# Substitutions in a minibinder against a Thermoleophilia Nif11 domain-containing protein

The target was the Nif11 domain-containing protein from Thermoleophilia.

Target sequence: MKVYHPKAKTSVETIRRFGELADRGGDAGVAAEAWANAGFDDSMTARWLEARCFDPDAARALTDLGVNPEQAAVRTPDGGDYLDTVGYKVANGDLTAGGGHARSLSSR

Starting minibinder sequence: SNLRFKSVEDAILYIAADAVMFIIRIRKENPSEESERLVEDLIRLVRELLASPEGFEERLERIARKYGELAKGLVEILREIFRELEKLRQ

In silico complex, binder last:
């Protein structure tokens, strides 16, 4: 009897656990494929999503610099919202932490 | 509103974040061999910073001299963050 080992990838179910931010405007299948294409399996994708890094290209670039998801979960100095992490800022394209009000960062 | 960090590690992660955002932008907006050399130097800069803050300022200034206007905006941001990092170290 042969045992099949399906190729590891990010599943739609993993994306759906993290809600509308993780499916990036509505297609969890497209998001799951993007995470898989960035080289992340379910476990790694979940760790990045827990860090609030909702962009797989941002997660890949942080990984290449040697930053892991738990480091990226660090809150930024101007963040008062649970979304305002290093990972979230990179994924959202914010250029600097140079002094926005916490309210403006938490309004999402 | 003022840039403040709870720790040296947090400041380092902020530098890494700004470097990543710059790398993503420069590859999209200014693809070139020079831009890719800058990207390689920035990756090395941040990896070395993750190991130790010592020598970061000299390495950053070498990048500023080597790349001029191409790196100027990022270099200014990283100088500011590192200045705050040094305050935490005394």
């Amino acid at each position: 009897m042969k045992v099949y080992h399906p190729k590891a990838k990010t599943s739609v179910e993993t994306i759906r656990r993290f809600g509308e931010l993780a499916d990036r405007g509505g297609d969890a299948g497209v998001a799951a494929e993007a995470w898989a294409n960035a080289g992340f399996d379910d476990s790694m994708t979940a760790r990045w999503l827990e860090a609030r890094c909702f962009d797989p290209d941002a997660a890949r670039a942080l990984t290449d610099l040697g930053v892991n998801p738990e480091q990226a979960a660090v809150r930024t100095p101007d963040g008062g919202d649970y979304l305002d992490t290093v990972g979230y800022k990179v994924a959202n394209g914010d250029l600097t932490a140079g002094g926005g009000h916490a309210r403006s960062l938490s309004s999402r | 509103s003022n840039l403040r960090f709870k720790s040296v590690e947090d400041a380092i992660l902020y530098i890494a974040a700004d470097a990543v955002m710059f790398i993503i932008r420069i590859r999209k907006e200014n693809p070139s061999e020079e831009s890719e050399r800058l990207v390689e130097d920035l990756i090395r800069l941040v990896r070395e910073l993750l190991a130790s803050p010592e020598g970061f300022e000299e390495r950053l200034e070498r990048i500023a001299r080597k790349y001029g206007e191409l790196a100027k905006g990022l270099v200014e941001i990283l100088r500011e963050i590192f200045r705050e990092l040094e305050k935490l170290r005394q």

Nothing was measured in the lab, so every structure and every effect described here is a computed prediction.

1. The short version for p.Arg47Glu was that predicted binding became far worse than in the parent, here the starting design. From helix 2 of the binder, Arg47 had hydrogen-bonded to the backbone of target Asp64 and rested against Leu65. The mutant could not be placed reliably on the target. Glutamate cannot donate that bond, and its negative charge probably sat badly near Asp64. The parent was kept.

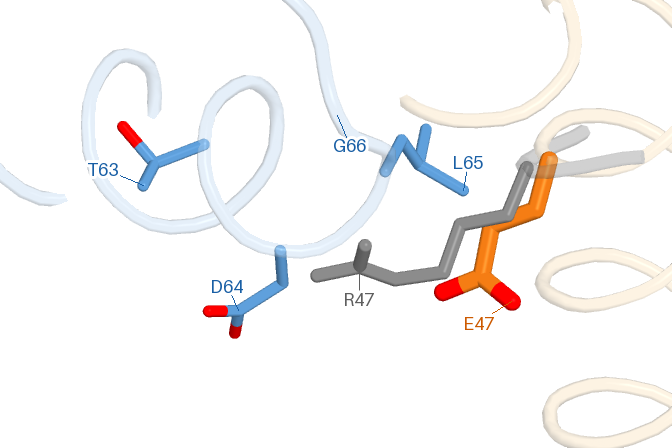
The p.Arg47Glu site, with the old side chain in gray, the new one in orange, and target Thr63, Asp64, Leu65 and Gly66 in blue. In every panel, a dashed line is a polar contact in that particular model; only those that persist from model to model count as bonds in the text.

2. Predicted affinity after p.Phe5Trp stood about level with that of the parent. Phe5, in the binder's N-terminal loop, had lain against target Pro77. The pose shifted, and the larger indole only grazed target His101 and Leu105. The proline contact therefore looked dispensable, but tryptophan offered no advantage and was not retained.

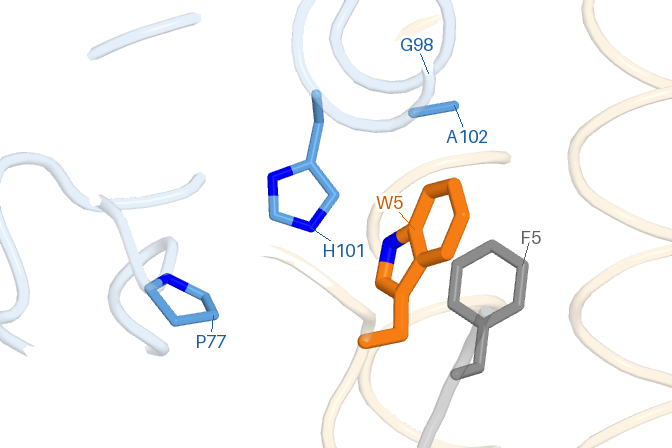
Close-up of p.Phe5Trp with target Pro77, Gly98, His101 and Ala102.

3. As a result of p.Ala17Ile, a great deal of predicted affinity was lost. Ala17, on binder helix 1, had made only glancing contact with target Val86 and Val90, and with isoleucine no dependable binding mode emerged. Light contact need not mean spare room: the branched side chain probably held the helix away from the target. Alanine stayed.

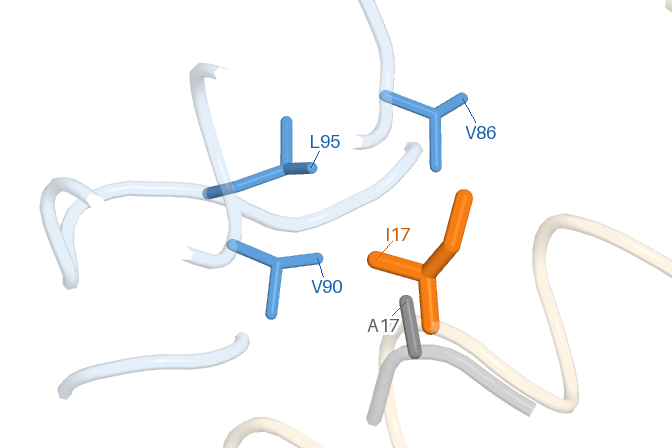
Close-up of p.Ala17Ile with target Val86, Val90 and Leu95.

4. When p.Phe5Lys was assessed, the binder was predicted to perform like the parent. The loop gave up its contact with target Pro77, and the lysine found no lasting partner. In the shifted pose, binder Tyr14 left target Lys89, met Val86 and hydrogen-bonded to the backbone of Arg75. Either this compensated or the Phe5 ring had contributed little. The parent was unchanged.

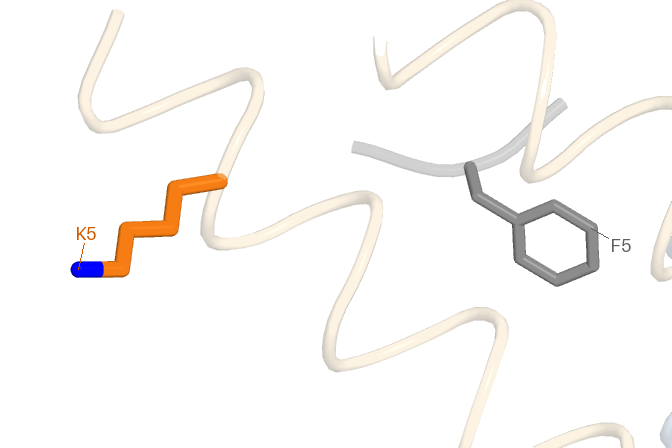
The p.Phe5Lys site with the old binder laid onto the new pose and no target residue near enough to be drawn.

5. With p.Arg47Lys on the binder, computed binding was flat against the parent. The pose moved, and the lysine still leaned on target Leu65 but lacked arginine's hydrogen bond to the Asp64 backbone. Set beside the glutamate result, this suggested that a long, positively charged side chain mattered more on this part of helix 2 than that particular bond. Arg47 was kept.

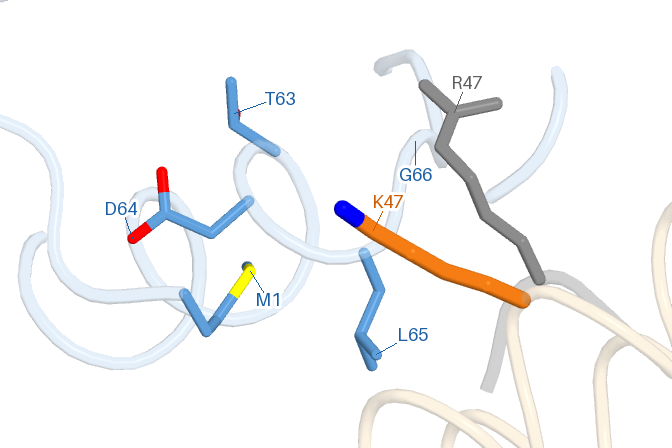
Close-up of p.Arg47Lys with target Met1, Thr63, Asp64, Leu65 and Gly66.

6. Carrying p.Arg47Phe, the binder formed a modelled interaction weaker than the parent's. No trustworthy pose showed what became of the contacts with target Asp64 and Leu65. A ring could in principle cover the leucine, but it offers nothing to an aspartate or to the carbonyls exposed where that target helix ends. Charge would account for the order seen, with arginine and lysine ahead, phenylalanine behind and glutamate far behind. The mutant was set aside.

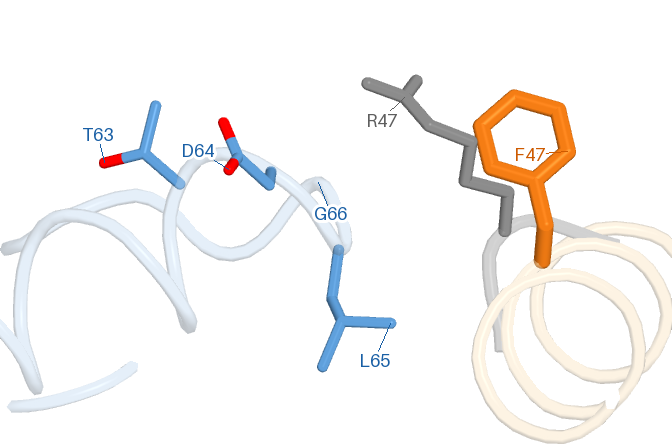
Close-up of p.Arg47Phe with target Thr63, Asp64, Leu65 and Gly66.

7. For p.Met21Ser, the short version was better predicted binding. Met21, on binder helix 1, had stretched across target Lys89, Val90, Gly93 and Asp94. Serine kept the Gly93 contact and hydrogen-bonded to the Asp94 backbone. As the pose shifted, binder Asp18 settled against target Leu95 and bonded to both the backbone and side chain of Thr96, while binder Leu13 and Val20 lost touch with target Val74 and Leu65, respectively. The shorter side chain seemed to let polar groups reach the target's main chain. This mutant became the parent.

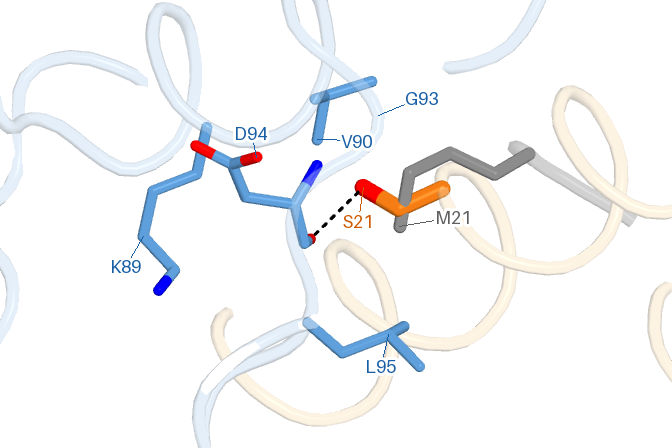
Close-up of p.Met21Ser with target Lys89, Val90, Gly93, Asp94 and Leu95.

8. Computed affinity after p.Asp18Ala stood below that of the new parent. The helix 1 aspartate had sat against target Leu95 and Thr96 and hydrogen-bonded to the latter, whereas alanine merely brushed Leu95. The binder shifted, its Ser21 losing the bond to target Asp94 and its Ile77 leaving target Leu95, although its Val20 reached target Leu62. The carboxylate appeared to help hold this polar patch in register, and Asp18 was retained.

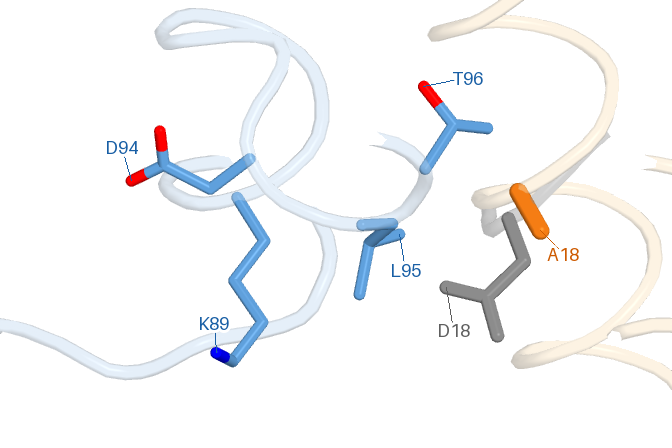
Close-up of p.Asp18Ala with target Lys89, Asp94, Leu95 and Thr96.

9. As a result of p.Ala17Leu, predicted affinity fell sharply. Alanine's faint contact with target Val86 and Val90 gave way to a complex too uncertain to interpret. Leucine suits a helix better than isoleucine does, so their shared outcome pointed to bulk, more than branching near the backbone, as the likely problem. The Ser21 parent stood.

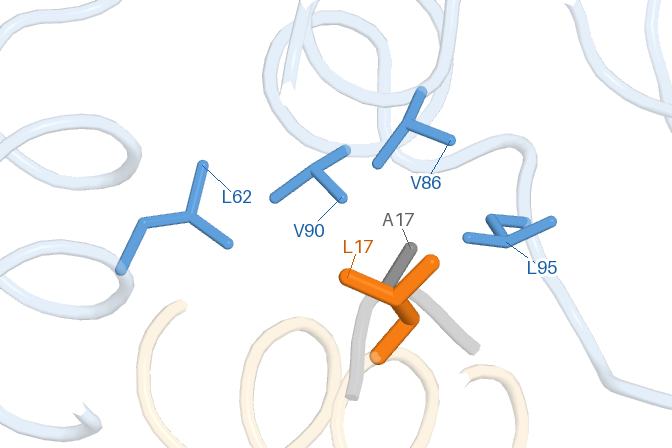
Close-up of p.Ala17Leu with target Leu62, Val86, Val90 and Leu95.

10. Assessed with p.Ala17Gly, the binder outperformed the parent in the prediction. Glycine, like alanine, only skimmed target Val86 and Val90, but binder Val20, a turn further along helix 1, gained contact with target Leu62. Glycine usually costs helix stability, yet here removing the methyl group may have let the helix seat more snugly, a reading that also fitted the poor showing of leucine and isoleucine. Gly17 was carried forward alongside Ser21.

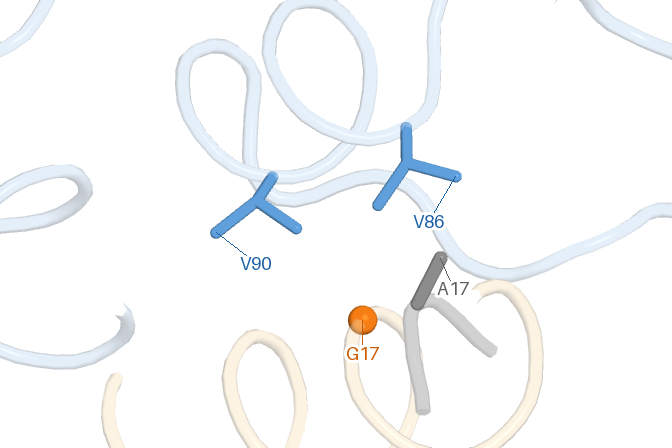
Close-up of p.Ala17Gly with target Val86 and Val90.

11. With p.Val20Lys on the binder, predicted binding was far down against the parent. Val20 had nestled among target Ala61, Leu62 and Val90, and the mutant yielded no credible docked arrangement. That nonpolar patch probably had neither room for a long side chain nor a partner for a buried charge. The substitution was dropped.

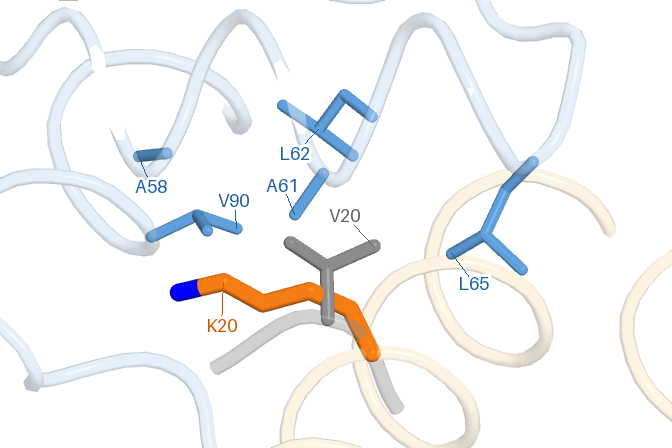
Close-up of p.Val20Lys with target Ala58, Ala61, Leu62, Leu65 and Val90.

12. Carrying p.Asn2Leu, the binder formed an interaction predicted to match the parent's. Asn2, in the N-terminal loop, had hovered at the edge of target Asp78, Ala97, Gly98 and Gly99, and leucine was just as marginal beside Asp78 and Gly79. Binder Phe5 picked up target Thr76 without evident benefit. The leucine apparently found nowhere to bury itself, so the parent remained.

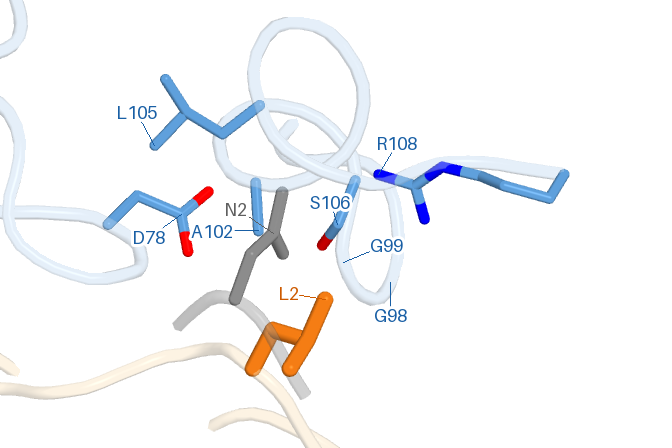
Close-up of p.Asn2Leu with target residues including Asp78, Gly98, Gly99 and Ala102.

13. The short version for p.Val20Ala was that predicted binding improved. Alanine reached the same target residues as valine had: Ala61, Leu62 and Val90. The pose shifted, bringing binder Leu3 and Tyr14 against target Asp78. Tyr14 hydrogen-bonded to that aspartate, giving up its bond to the target Thr76 backbone and its contacts with Val86 and Lys89. A smaller nonpolar group plausibly satisfied the patch while letting helix 1 settle differently. Ala20 joined Gly17 and Ser21 in the parent.

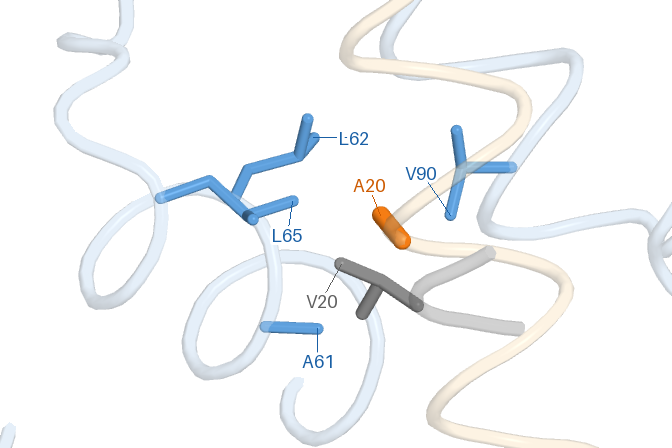
Close-up of p.Val20Ala with target Ala61, Leu62, Leu65 and Val90.

14. Expected affinity after p.Asp10Ala stood level with that of this parent. Asp10, early in binder helix 1, had rested on target Val74, which alanine scarcely reached. Unlike Asp18, this aspartate had made no hydrogen bond to the target, which may explain why it could be trimmed without cost. The substitution was not carried forward.

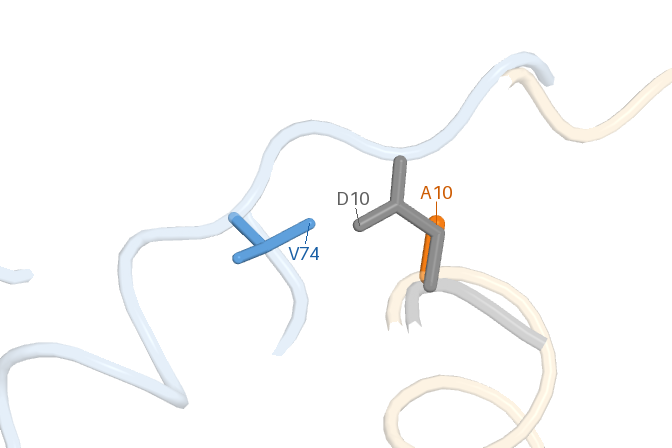
Close-up of p.Asp10Ala with target Val74.

15. As a result of p.Leu3Phe, predicted affinity was neither gained nor lost. Leu3, in the binder's N-terminal loop, had lain against target Asp78, while the ring only brushed Pro77. Binder Asp18 lost its contact with target Leu95 and the bond it had by then made to the Ala97 backbone, and binder Arg25 left target Gly98. The contacts did not explain why these losses went unpenalized. Leu3 stayed.

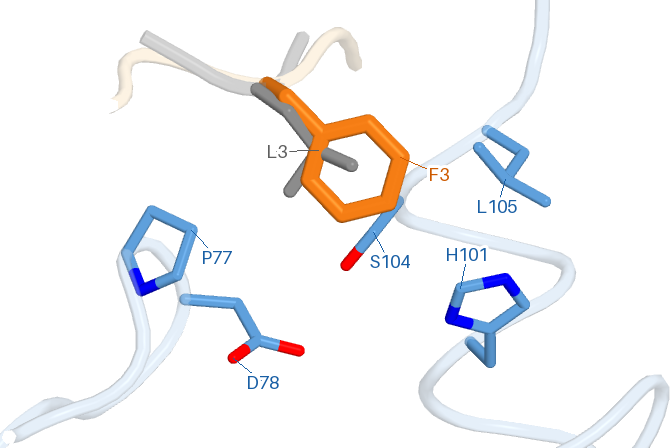
Close-up of p.Leu3Phe with target Pro77, Asp78, His101, Ser104 and Leu105.

16. When p.Ile23Tyr was assessed, the modelled binder performed like the parent. Ile23, on helix 1, had touched target Leu65; tyrosine instead lay along Ala61 and Asp64 and hydrogen-bonded to the aspartate. Meanwhile binder Leu13 parted from target Val67, and binder Ile24 from target Asp57. The new bond may simply have been offset by lost packing, and the parent was kept.

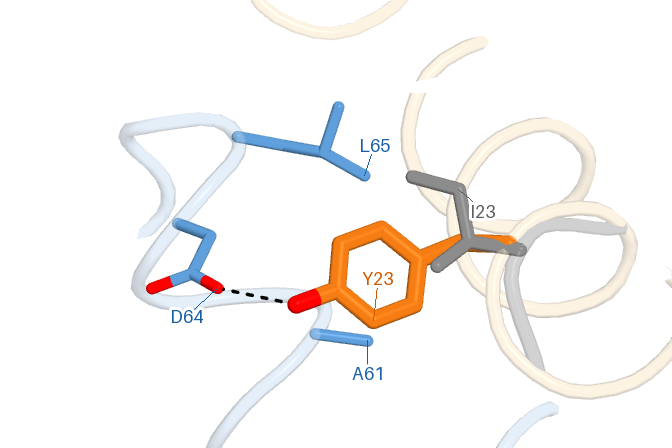
Close-up of p.Ile23Tyr with target Ala61, Asp64 and Leu65.

17. With p.Ser1Lys on the binder, predicted binding was flat relative to the parent. Neither side chain made a persistent contact from the tip of the N-terminal loop, so the added charge presumably remained in solvent. Binder Ile24 again lost target Asp57 with no apparent consequence. Ser1 was retained.

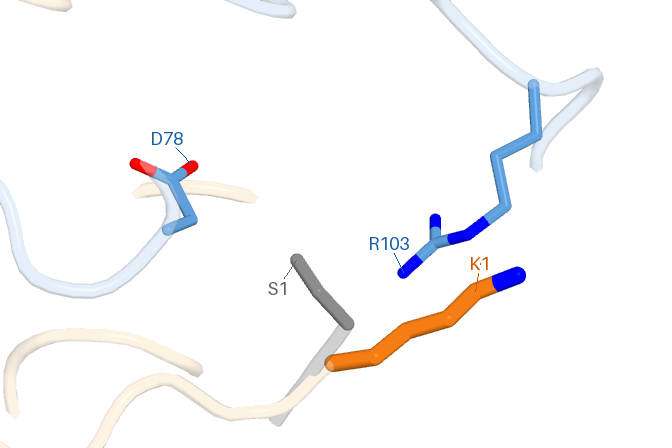
Close-up of p.Ser1Lys with target Asp78 and Arg103.

18. Carrying p.Leu13Met, the binder formed an interaction whose computed strength matched the parent's. From helix 1, methionine covered target Val67, Gln71 and Val74 just as leucine had, as might be expected of a nonpolar side chain of similar size. Binder Leu3 slipped off target Asp78, and binder Ile77 off target Thr96. The substitution was not taken up.

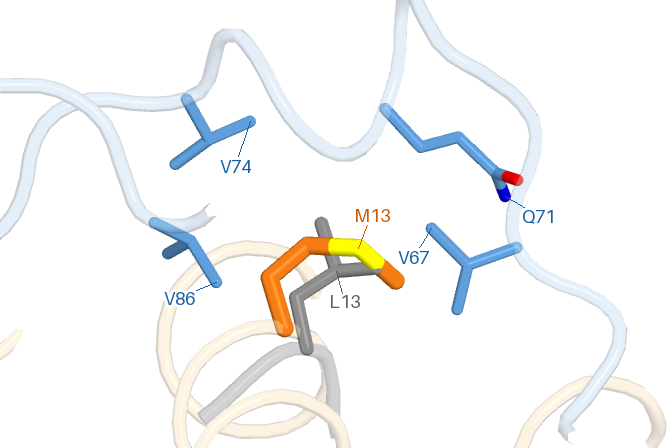
Close-up of p.Leu13Met with target Val67, Gln71, Val74 and Val86.

The best design in the series was mutant 13, which combined p.Ala17Gly, p.Val20Ala and p.Met21Ser. It ranked far above the starting design, and its interface was predicted with confidence.

Final minibinder sequence: SNLRFKSVEDAILYIAGDAASFIIRIRKENPSEESERLVEDLIRLVRELLASPEGFEERLERIARKYGELAKGLVEILREIFRELEKLRQ

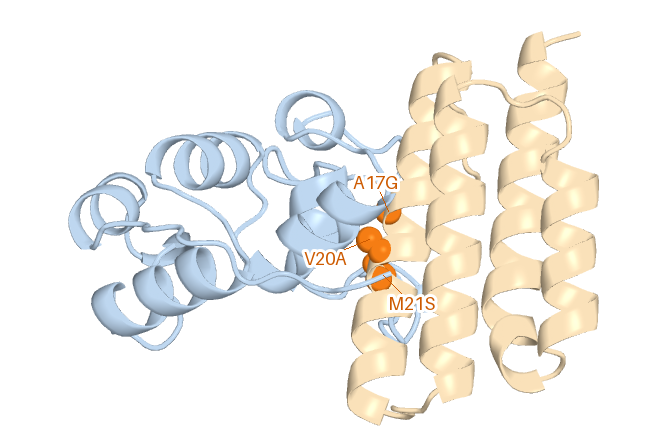
The whole final complex, with the target in pale blue, the binder in pale orange and the side chains that differ from the start as orange spheres.

Above all, the predictions favored a low profile on binder helix 1 where it crossed target Ala61, Leu62, Val86, Val90 and Gly93. That meant glycine at binder position 17, alanine at 20 and serine at 21, each an improvement when introduced as a single step. Beside them, aspartate was preferred to alanine at 18, within reach of the target backbone around Thr96 and Ala97. On helix 2, position 47 was best served by arginine or lysine facing target Asp64 and Leu65.

Larger side chains surrounded this center in the final model. Binder position 13 accepted leucine or methionine against target Val67, Gln71 and Val74, and position 23 accepted isoleucine or tyrosine. Binder Tyr14 bonded to target Asp78, and binder Ile43, Val46 and Leu50 lined the target from Asp64 to Gly66, although none of these was substituted to test its importance. Changes at binder positions 1, 2, 3, 5 and 10 made little difference. The predictions argued against bulk at 17, lysine at 20, a return to methionine at 21, removal of the carboxylate at 18, and an acidic or aromatic residue such as glutamate or phenylalanine at 47.